Target, tyrosine-protein kinase YwqD from Betaproteobacteria: MIAAQIEKSNSSSNIGKLLLDNGKLDSAQAEKVLLLQKEEGIRFGEAAIRLGYISEADIQQVLALQFSYPYLQKGQSKLSPSLVAAYDPFDKIVEEVRCLRSQILLRWISLGHKSVLLASCDEVAGELIANLAIVFSQLGEKTLLVDANLRQPHQHDLFGLQNRQGFSEVLAGRVSIQTAIQHVDGLLDLSVLTAGTKAPNPQELLSKGDMGEFTAELESIYDVILYDAPPSTKAADVQLLAARTKGVILVAVRHKTSLKDLAQLRDQCEMAGAEVLGCVLLGS

Starting design, a 67-residue minibinder: REYLSIETPDNIVFLYFDDDGNLIVEIEDEDGDSVLFFVMVIGVDDDEVVSLELNDDGDAVLVLEDR

Predicted structure:
């Protein structure tokens, strides 16, 4: 009865039903909110705030659910707390990562490309590309994150995934892409290809076979494919990956990354046939 | 045009905003040829700005400074 009245009084919105279904209001409170709404001619959520039953944050949380944005509660997920985009979509860091997503969309994806490599001269812990993958998936893009850091892989730990069969096993011809790719539970449209078991010969694996066929197959399935990589100081891994992604974002660490080394990395990517789309400066 | 610059043994590095308001790092070599980067900053406080410094090895690095 009360839930049906809320839906009718908010024909363009289900905010009252969402608040009830999420335990933010009970039925008695909702009746009082409806009476105030009718008396004052205000929106249901505004009335509920005036009565002190909910906060603005409660409304924003349920509105995110109404628009089907996936988010998780901390402590109930395998995902690292550092994957803030999965937990708190209104965090300032997440807004900054969305700006990076927008630049990649504008400069690369809108032109018909799908694959992007994040490359650095220094060790980067992998949270940036993981949060970027999450925010791409939140737009409804079918997103794949490939952990191509075969030397010091991170993504399986961040996402709480198995790392027995991943990219190294695919490159070695031991498993199919379909077998190795793992969907991220609780997030829509995000899959991960972990690095796999640490191989003794990462550069030889990246050179073996036709990476062009690998890349083309992934691009036939996904809208966006992001590649994580080891630092460029680890040999030719970055150049081999850049040759296939064709698009590269450079990552610089504040106070640490030499701009001389960054320029050399840009030249190496361009010599491999890739376009450097820009650079991200990581603060703290 | 307003800019910051710093010299290293091999390069001159410039930091500036272009006409569209984009943050640019420009690295000029000894021959006068330049490489440009469009820069986005992630993990910055509202009261911080991007600047240039030399590290202990004499290389230019990007830093965040309090205003």
């Amino acid at each position: 009865m009360i839930a049906a009245q809320i839906e009718k009084s908010n024909s363009s919105s289900n905010i009252g039903k969402l608040l009830l279904d999420n335990g933010k209001l009970d039925s008695a409170q909702a009746e009082k909110v409806l009476l105030l709404q009718k008396e004052e001619g205000i929106r249901f959520g505004e009335a509920a705030i005036r009565l002190g039953y909910i906060s603005e944050a409660d409304i924003q949380q349920v509105l995110a659910l109404q628009f089907s944005y996936p988010y998780l509660q901390k402590g109930q997920s395998k995902l690292s707390p550092s994957l803030v985009a999965a937990y708190d979509p209104f965090d300032k860091i997440v807004e900054e990562v969305r700006c990076l997503r927008s630049q990649i969309l504008l400069r690369w994806i809108s032109l018909g490309h799908k694959s992007v490599l994040l490359a650095s001269c220094d060790e980067v812990a992998g949270e940036l590309i993981a949060n970027l993958a999450i925010v791409f998936s939140q737009l409804g893009e079918k997103t794949l994150l490939v952990d191509a850091n075969l030397r010091q892989p991170h993504q399986h730990d961040l996402f709480g995934l198995q790392n027995r069969q991943g990219f190294s096993e695919v490159l070695a011809g031991r498993v199919s892409i379909q077998t190795a790719i793992q969907h991220v539970d609780g997030l829509l449209d995000l899959s991960v290809l972990t690095a796999g078991t640490k191989a003794p010969n990462p550069q030889e694996l990246l050179s073996k076979g036709d990476m062009g066929e690998f890349t083309a197959e992934l691009e036939s399935i996904y809208d966006v494919i992001l590649y994580d990589a080891p630092p460029s100081t680890k040999a030719a891994d970055v150049q081999l990956l850049a040759a296939r992604t064709k698009g590269v974002i450079l990552v610089a660490v504040r106070h640490k990354t030499s701009l001389k080394d960054l320029a050399q990395l840009r030249d190496q990517c361009e010599m491999a046939g890739a376009e450097v789309l820009g650079c991200v400066l990581l603060g703290s | 045009r307003e800019y910051l610059s710093i010299e290293t043994p091999d390069n001159i590095v410039f930091l500036y905003f272009d006409d569209d308001g984009n943050l640019i790092v420009e690295i000029e070599d000894e021959d006068g040829d330049s490489v440009l980067f469009f820069v986005m900053v992630i993990g910055v406080d509202d009261d911080e700005v991007v600047s240039l410094e030399l590290n202990d090895d004499g290389d230019a690095v990007l830093v965040l400074e309090d205003r």

The binder's fourth strand pairs through backbone hydrogen bonds with the target segment from Cys279 to Gly283. Its side chains reach the target helix bearing Leu100, Gln103 and Arg107, and another bearing Leu259, Ala263 and Arg266. The binder's sixth strand runs along the target loop from Arg254 to Ser258.

All structures and binding outcomes here are computed, not measured. Each mutant is compared with the baseline, the best design up to that point.

What happens when the binder's sixth strand changes from valine 61 to histidine?

Result: Predicted binding is weaker, and valine stays. Either side chain rests against target His255, but in the mutant, binder Asp59 loses its hydrogen bond and packing with target Ser258. Valine favors strand conformations and may help hold this stretch in place.

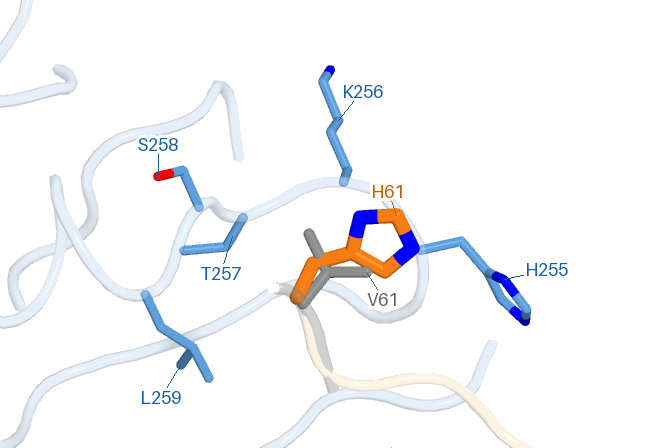
Valine 61 to histidine, with the old side chain gray, the new one orange, and target His255 through Leu259 blue. Dashes in these pictures mark polar contacts in a single prediction; a bond that most other predictions lack is treated as absent in the text.

What about leucine 64 to methionine, farther along that strand?

Result: Predicted binding is essentially unchanged, so the baseline stands. Methionine keeps leucine's contact with target Arg254 and also reaches target Leu281, with no evident benefit.

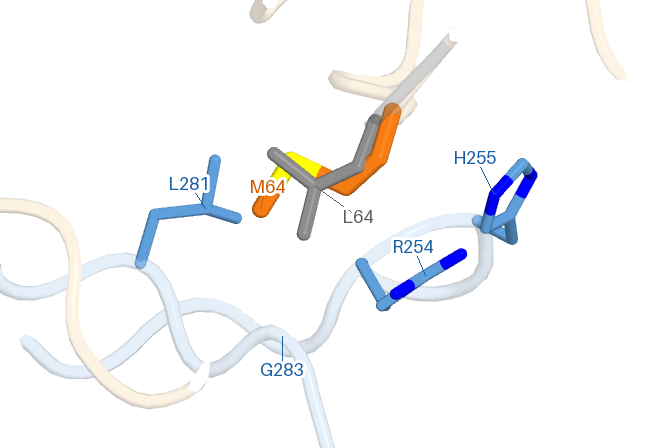
Leucine 64 to methionine, with target Arg254, His255, Leu281 and Gly283.

How do glutamate 48 to leucine and aspartate 59 to threonine fare together?

Result: This mutant is predicted to bind far worse and is dropped. In the baseline, Glu48 on the binder's fifth strand forms a salt bridge with target Arg254, and Asp59 on the sixth hydrogen-bonds to target Ser258. Removing both carboxylates may cost these polar links, but the mutant cannot be placed reliably on the target, and neither substitution can be blamed alone.

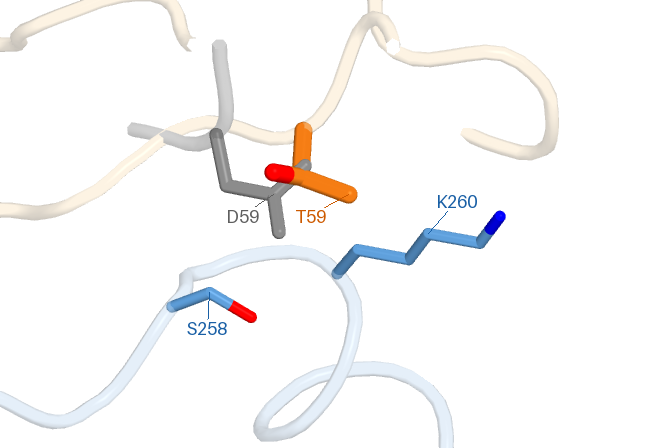
Aspartate 59 to threonine, with target Ser258 and Lys260.

What does methionine 40 to leucine do on the binder's fourth strand?

Result: The substitution is predicted to be neutral and is not kept. Like methionine, leucine lies against target Leu100 and Gln103 while its backbone pairs with target Cys279 and Leu281. A backbone hydrogen bond from binder Leu36 to target Arg266 disappears at little apparent cost.

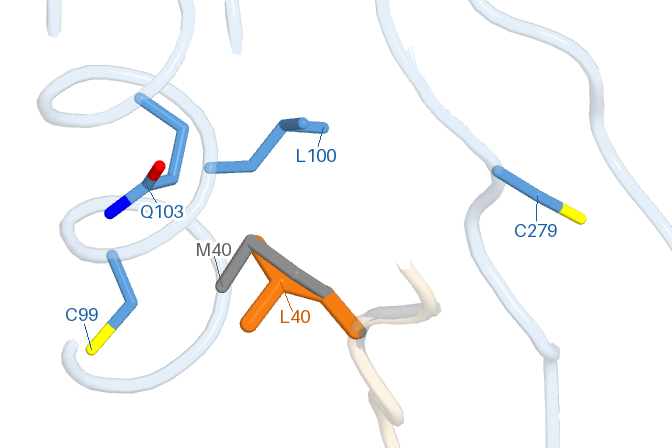
Methionine 40 to leucine, with the old binder overlaid on the new pose beside target Leu100, Gln103 and Cys279.

What follows from alanine 60 to methionine, on the sixth strand?

Result: Predicted affinity is much lower, and alanine stays. The backbone hydrogen bond to target Leu259 survives, methionine adds packing on that residue, and binder Val61 gains contact with target Thr257. However, binder Asp10 loses its salt bridge to target Lys260, binder Leu36 its hydrogen bond to target Arg266, and binder Phe37 its contact with target Cys279. These scattered losses suggest that the longer side chain shifts how the binder sits.

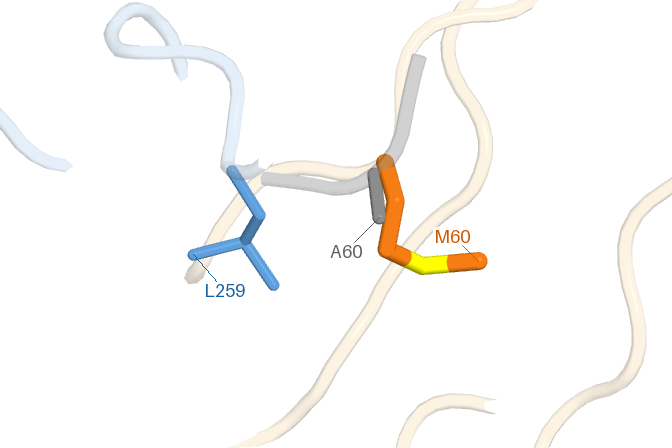
Alanine 60 to methionine, with target Leu259.

How does the fourth strand take leucine 36 to aspartate?

Result: Predicted affinity is about the same, and leucine remains. This position bonds to target Arg266 through its backbone, which either residue can do, and the new negative charge forms no salt bridge. Elsewhere, target Ala263 trades binder Phe37 for binder Ile27, and binder Val61 meets target Thr257.

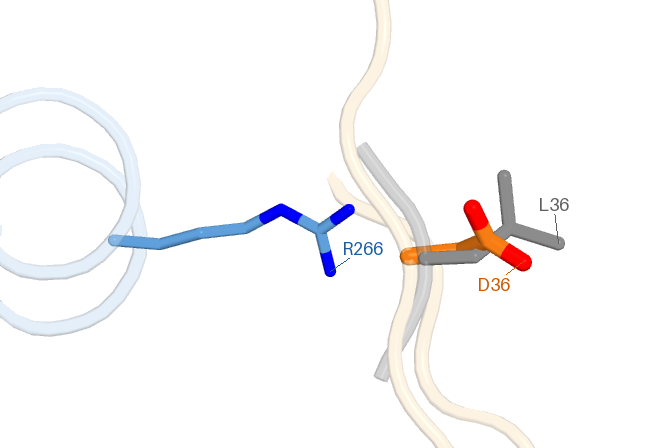
Leucine 36 to aspartate, with target Arg266.

What is the effect of methionine 40 to phenylalanine?

Result: The mutant is predicted to bind about as well as the baseline, which stays. The ring keeps methionine's contacts and adds target Gly278 and Val280. Meanwhile, binder Phe38 loses contact with target Gln103, and binder Val41 with target Leu281, so gains and losses may cancel.

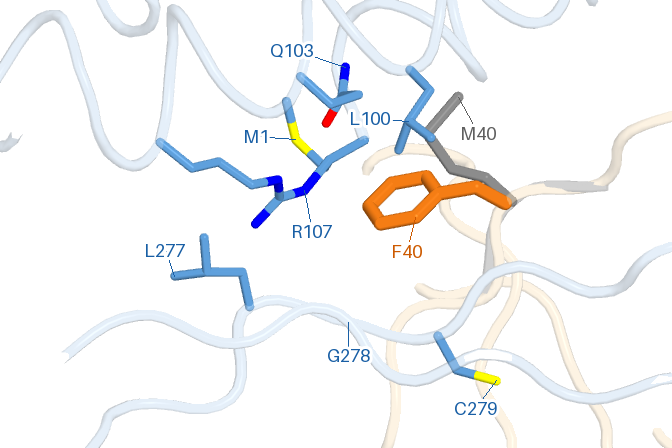
Methionine 40 to phenylalanine, with the old binder overlaid on the new pose beside target Leu100, Gln103, Arg107 and Gly278.

And methionine 40 to tryptophan?

Result: Predicted binding is stronger, and this mutant becomes the baseline. Tryptophan preserves the backbone pairing and the packing against target Leu100 and Gln103, while extending to target Arg107, Leu277 and Gly278. Its broad indole ring probably fills the space between helix and strand more fully than methionine, leucine or phenylalanine can. That appears to outweigh binder Leu36 losing its bond to target Arg266 and binder Phe38 leaving target Gln103.

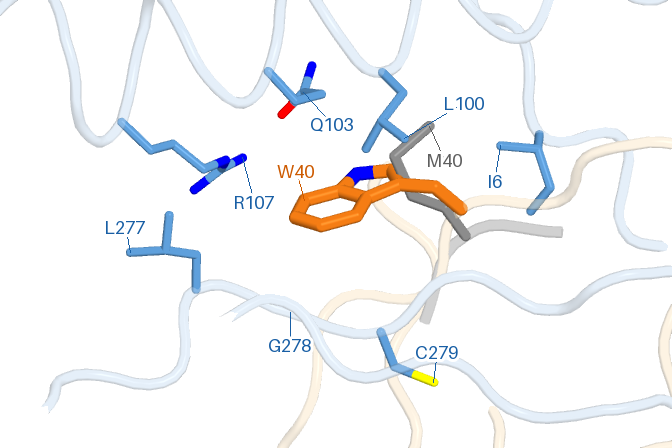
Methionine 40 to tryptophan, with target Leu100, Gln103, Arg107, Leu277 and Gly278.

With binder Trp40 in place, what do the nearby substitutions phenylalanine 38 to tryptophan and valine 41 to methionine do?

Result: The pair is predicted to be neutral, and neither is carried forward. The larger side chains find the same target partners as before, Arg107 for position 38 and Leu281 for position 41. Changes elsewhere, including a backbone hydrogen bond gained between binder Gly43 and target Ser284 and contact lost between binder Val61 and target His255, bring no net advantage.

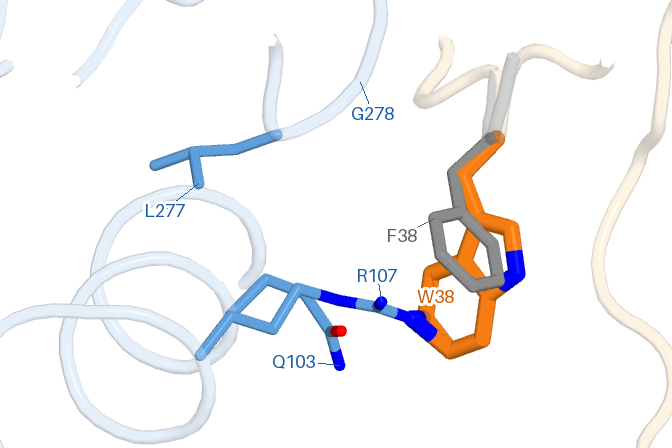
Phenylalanine 38 to tryptophan, with target Gln103, Arg107, Leu277 and Gly278.

What comes of combining glutamate 2 to alanine with glutamate 65 to asparagine?

Result: Predicted binding hardly moves, and both glutamates stay. Neither has a steady partner on the target, which may explain the tolerance. Ala2, in a binder loop, finds none either, and Asn65 on the sixth strand only grazes target His255. Binder Leu64 picks up target Leu281.

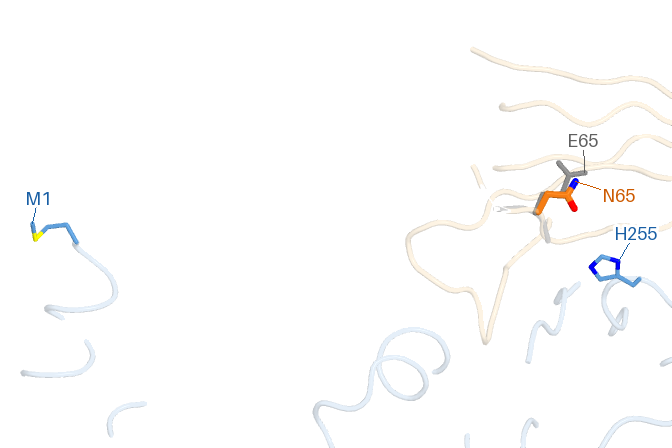
Glutamate 65 to asparagine, with target Met1 and His255.

How does leucine 64 to phenylalanine compare with the baseline?

Result: Predicted affinity is similar, so leucine is retained. The ring still meets target Arg254 and adds target Leu281 and Gly283, while the backbone bond to target His255 holds. Among other shifts, binder Val41 loses target Leu281. As with methionine here, extra reach brings no clear return.

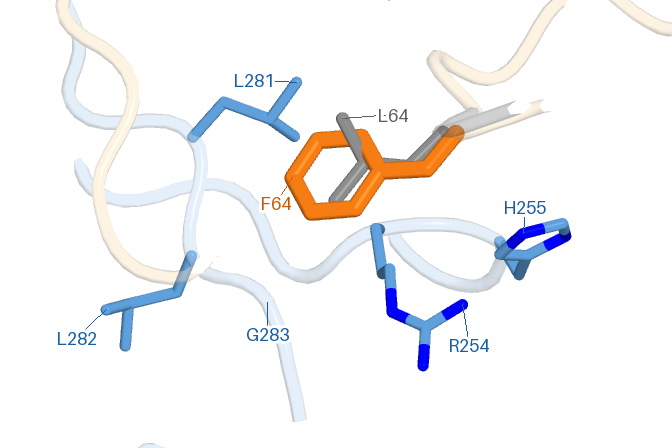
Leucine 64 to phenylalanine, with target Arg254, His255, Leu281 and Gly283.

What about leucine 62 to methionine, on the same strand?

Result: Predicted binding is effectively unchanged, and the baseline stands. Both hydrophobic side chains sit against target Leu259 and Leu281, with the backbone bonded to target His255, so they seem to do the same job. Binder Asp59 loses its hold on target Ser258 without a penalty, suggesting that this loss alone may not explain the His61 mutant.

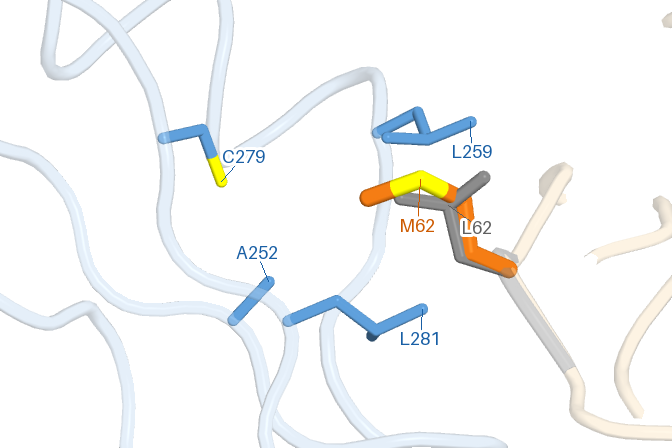
Leucine 62 to methionine, with target Ala252, Leu259, Cys279 and Leu281.

What does tyrosine 3 to threonine do in the binder's N-terminal loop?

Result: This substitution is predicted to be neutral and is left out. Neither residue makes lasting contact with the target, consistent with a position outside the interface.

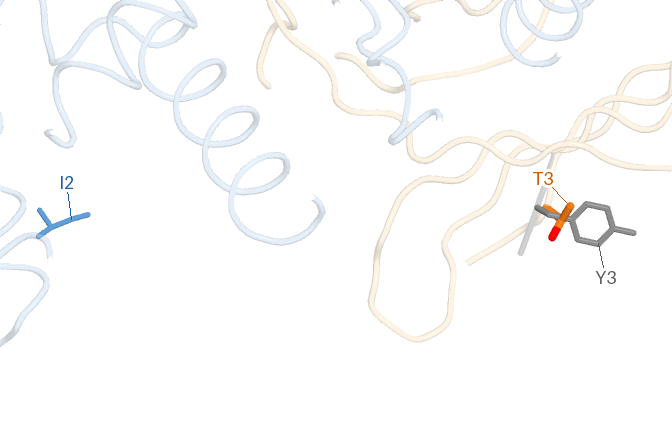
Tyrosine 3 to threonine, with target Ile2.

What happens when phenylalanine 37 to leucine, on the fourth strand, accompanies leucine 62 to methionine?

Result: Predicted binding is improved, and both substitutions enter the baseline. Binder Leu37 keeps target Leu250, Leu262 and Cys279 but gives up the ring's contacts with target Ala263, Arg266 and Val276. Binder Met62 keeps leucine's partners. Binder Ile27 and Val35 now reach target Ala263, and binder Asp10 packs against target Lys260, so the smaller residue may let its neighbors settle onto the helix. Because Met62 alone is predicted to be neutral, Leu37 likely drives the gain, though it may depend on the pairing.

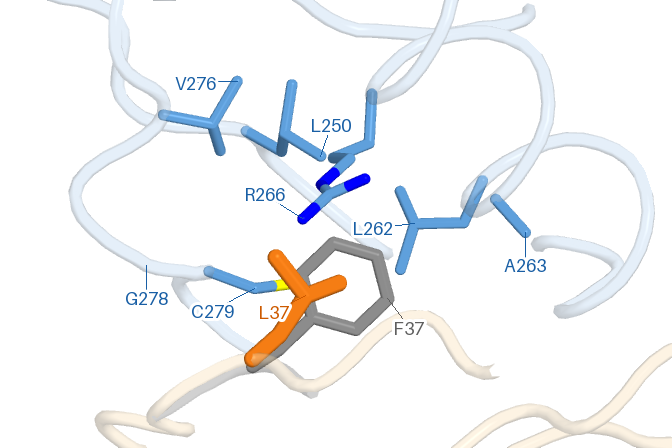
Phenylalanine 37 to leucine, with target Leu250, Leu262, Ala263, Arg266 and Cys279.

The best design overall carries Leu37, Trp40 and Met62, has a confidently modelled interface, and is predicted to bind better than the start: REYLSIETPDNIVFLYFDDDGNLIVEIEDEDGDSVLLFVWVIGVDDDEVVSLELNDDGDAVMVLEDR

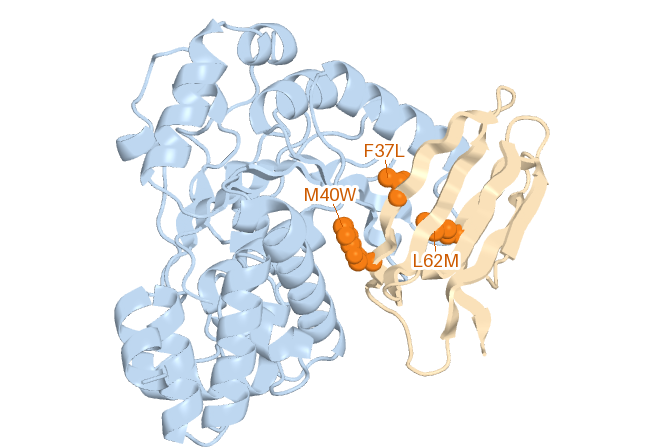
The final complex, with the target pale blue, the binder pale orange, and the side chains that differ from the start as orange spheres.

What does this target want from a binder?

The predictions favor a strand that pairs with target Cys279, Leu281 and Gly283 through the backbone of binder positions 38, 40 and 42, and carries hydrophobic side chains sized to their sites. Position 40 does best with tryptophan, which spans target helix and strand. Position 37 favors leucine over phenylalanine, at least alongside binder Met62. Either aromatic tried at 38 serves against target Arg107, and binder Ile42, never varied, covers target Val97 and Leu100.

On the binder's sixth strand, the predictions favor a small alanine at 60, valine at 61, and leucine or methionine at 62 against target Leu259 and Leu281. They argue against methionine at 60, histidine at 61, and replacing the acidic residues at 48 and 59 together. Greater bulk at binder positions 38, 41 or 64 brings no predicted gain, so added contacts are best judged by how the whole interface fits around them.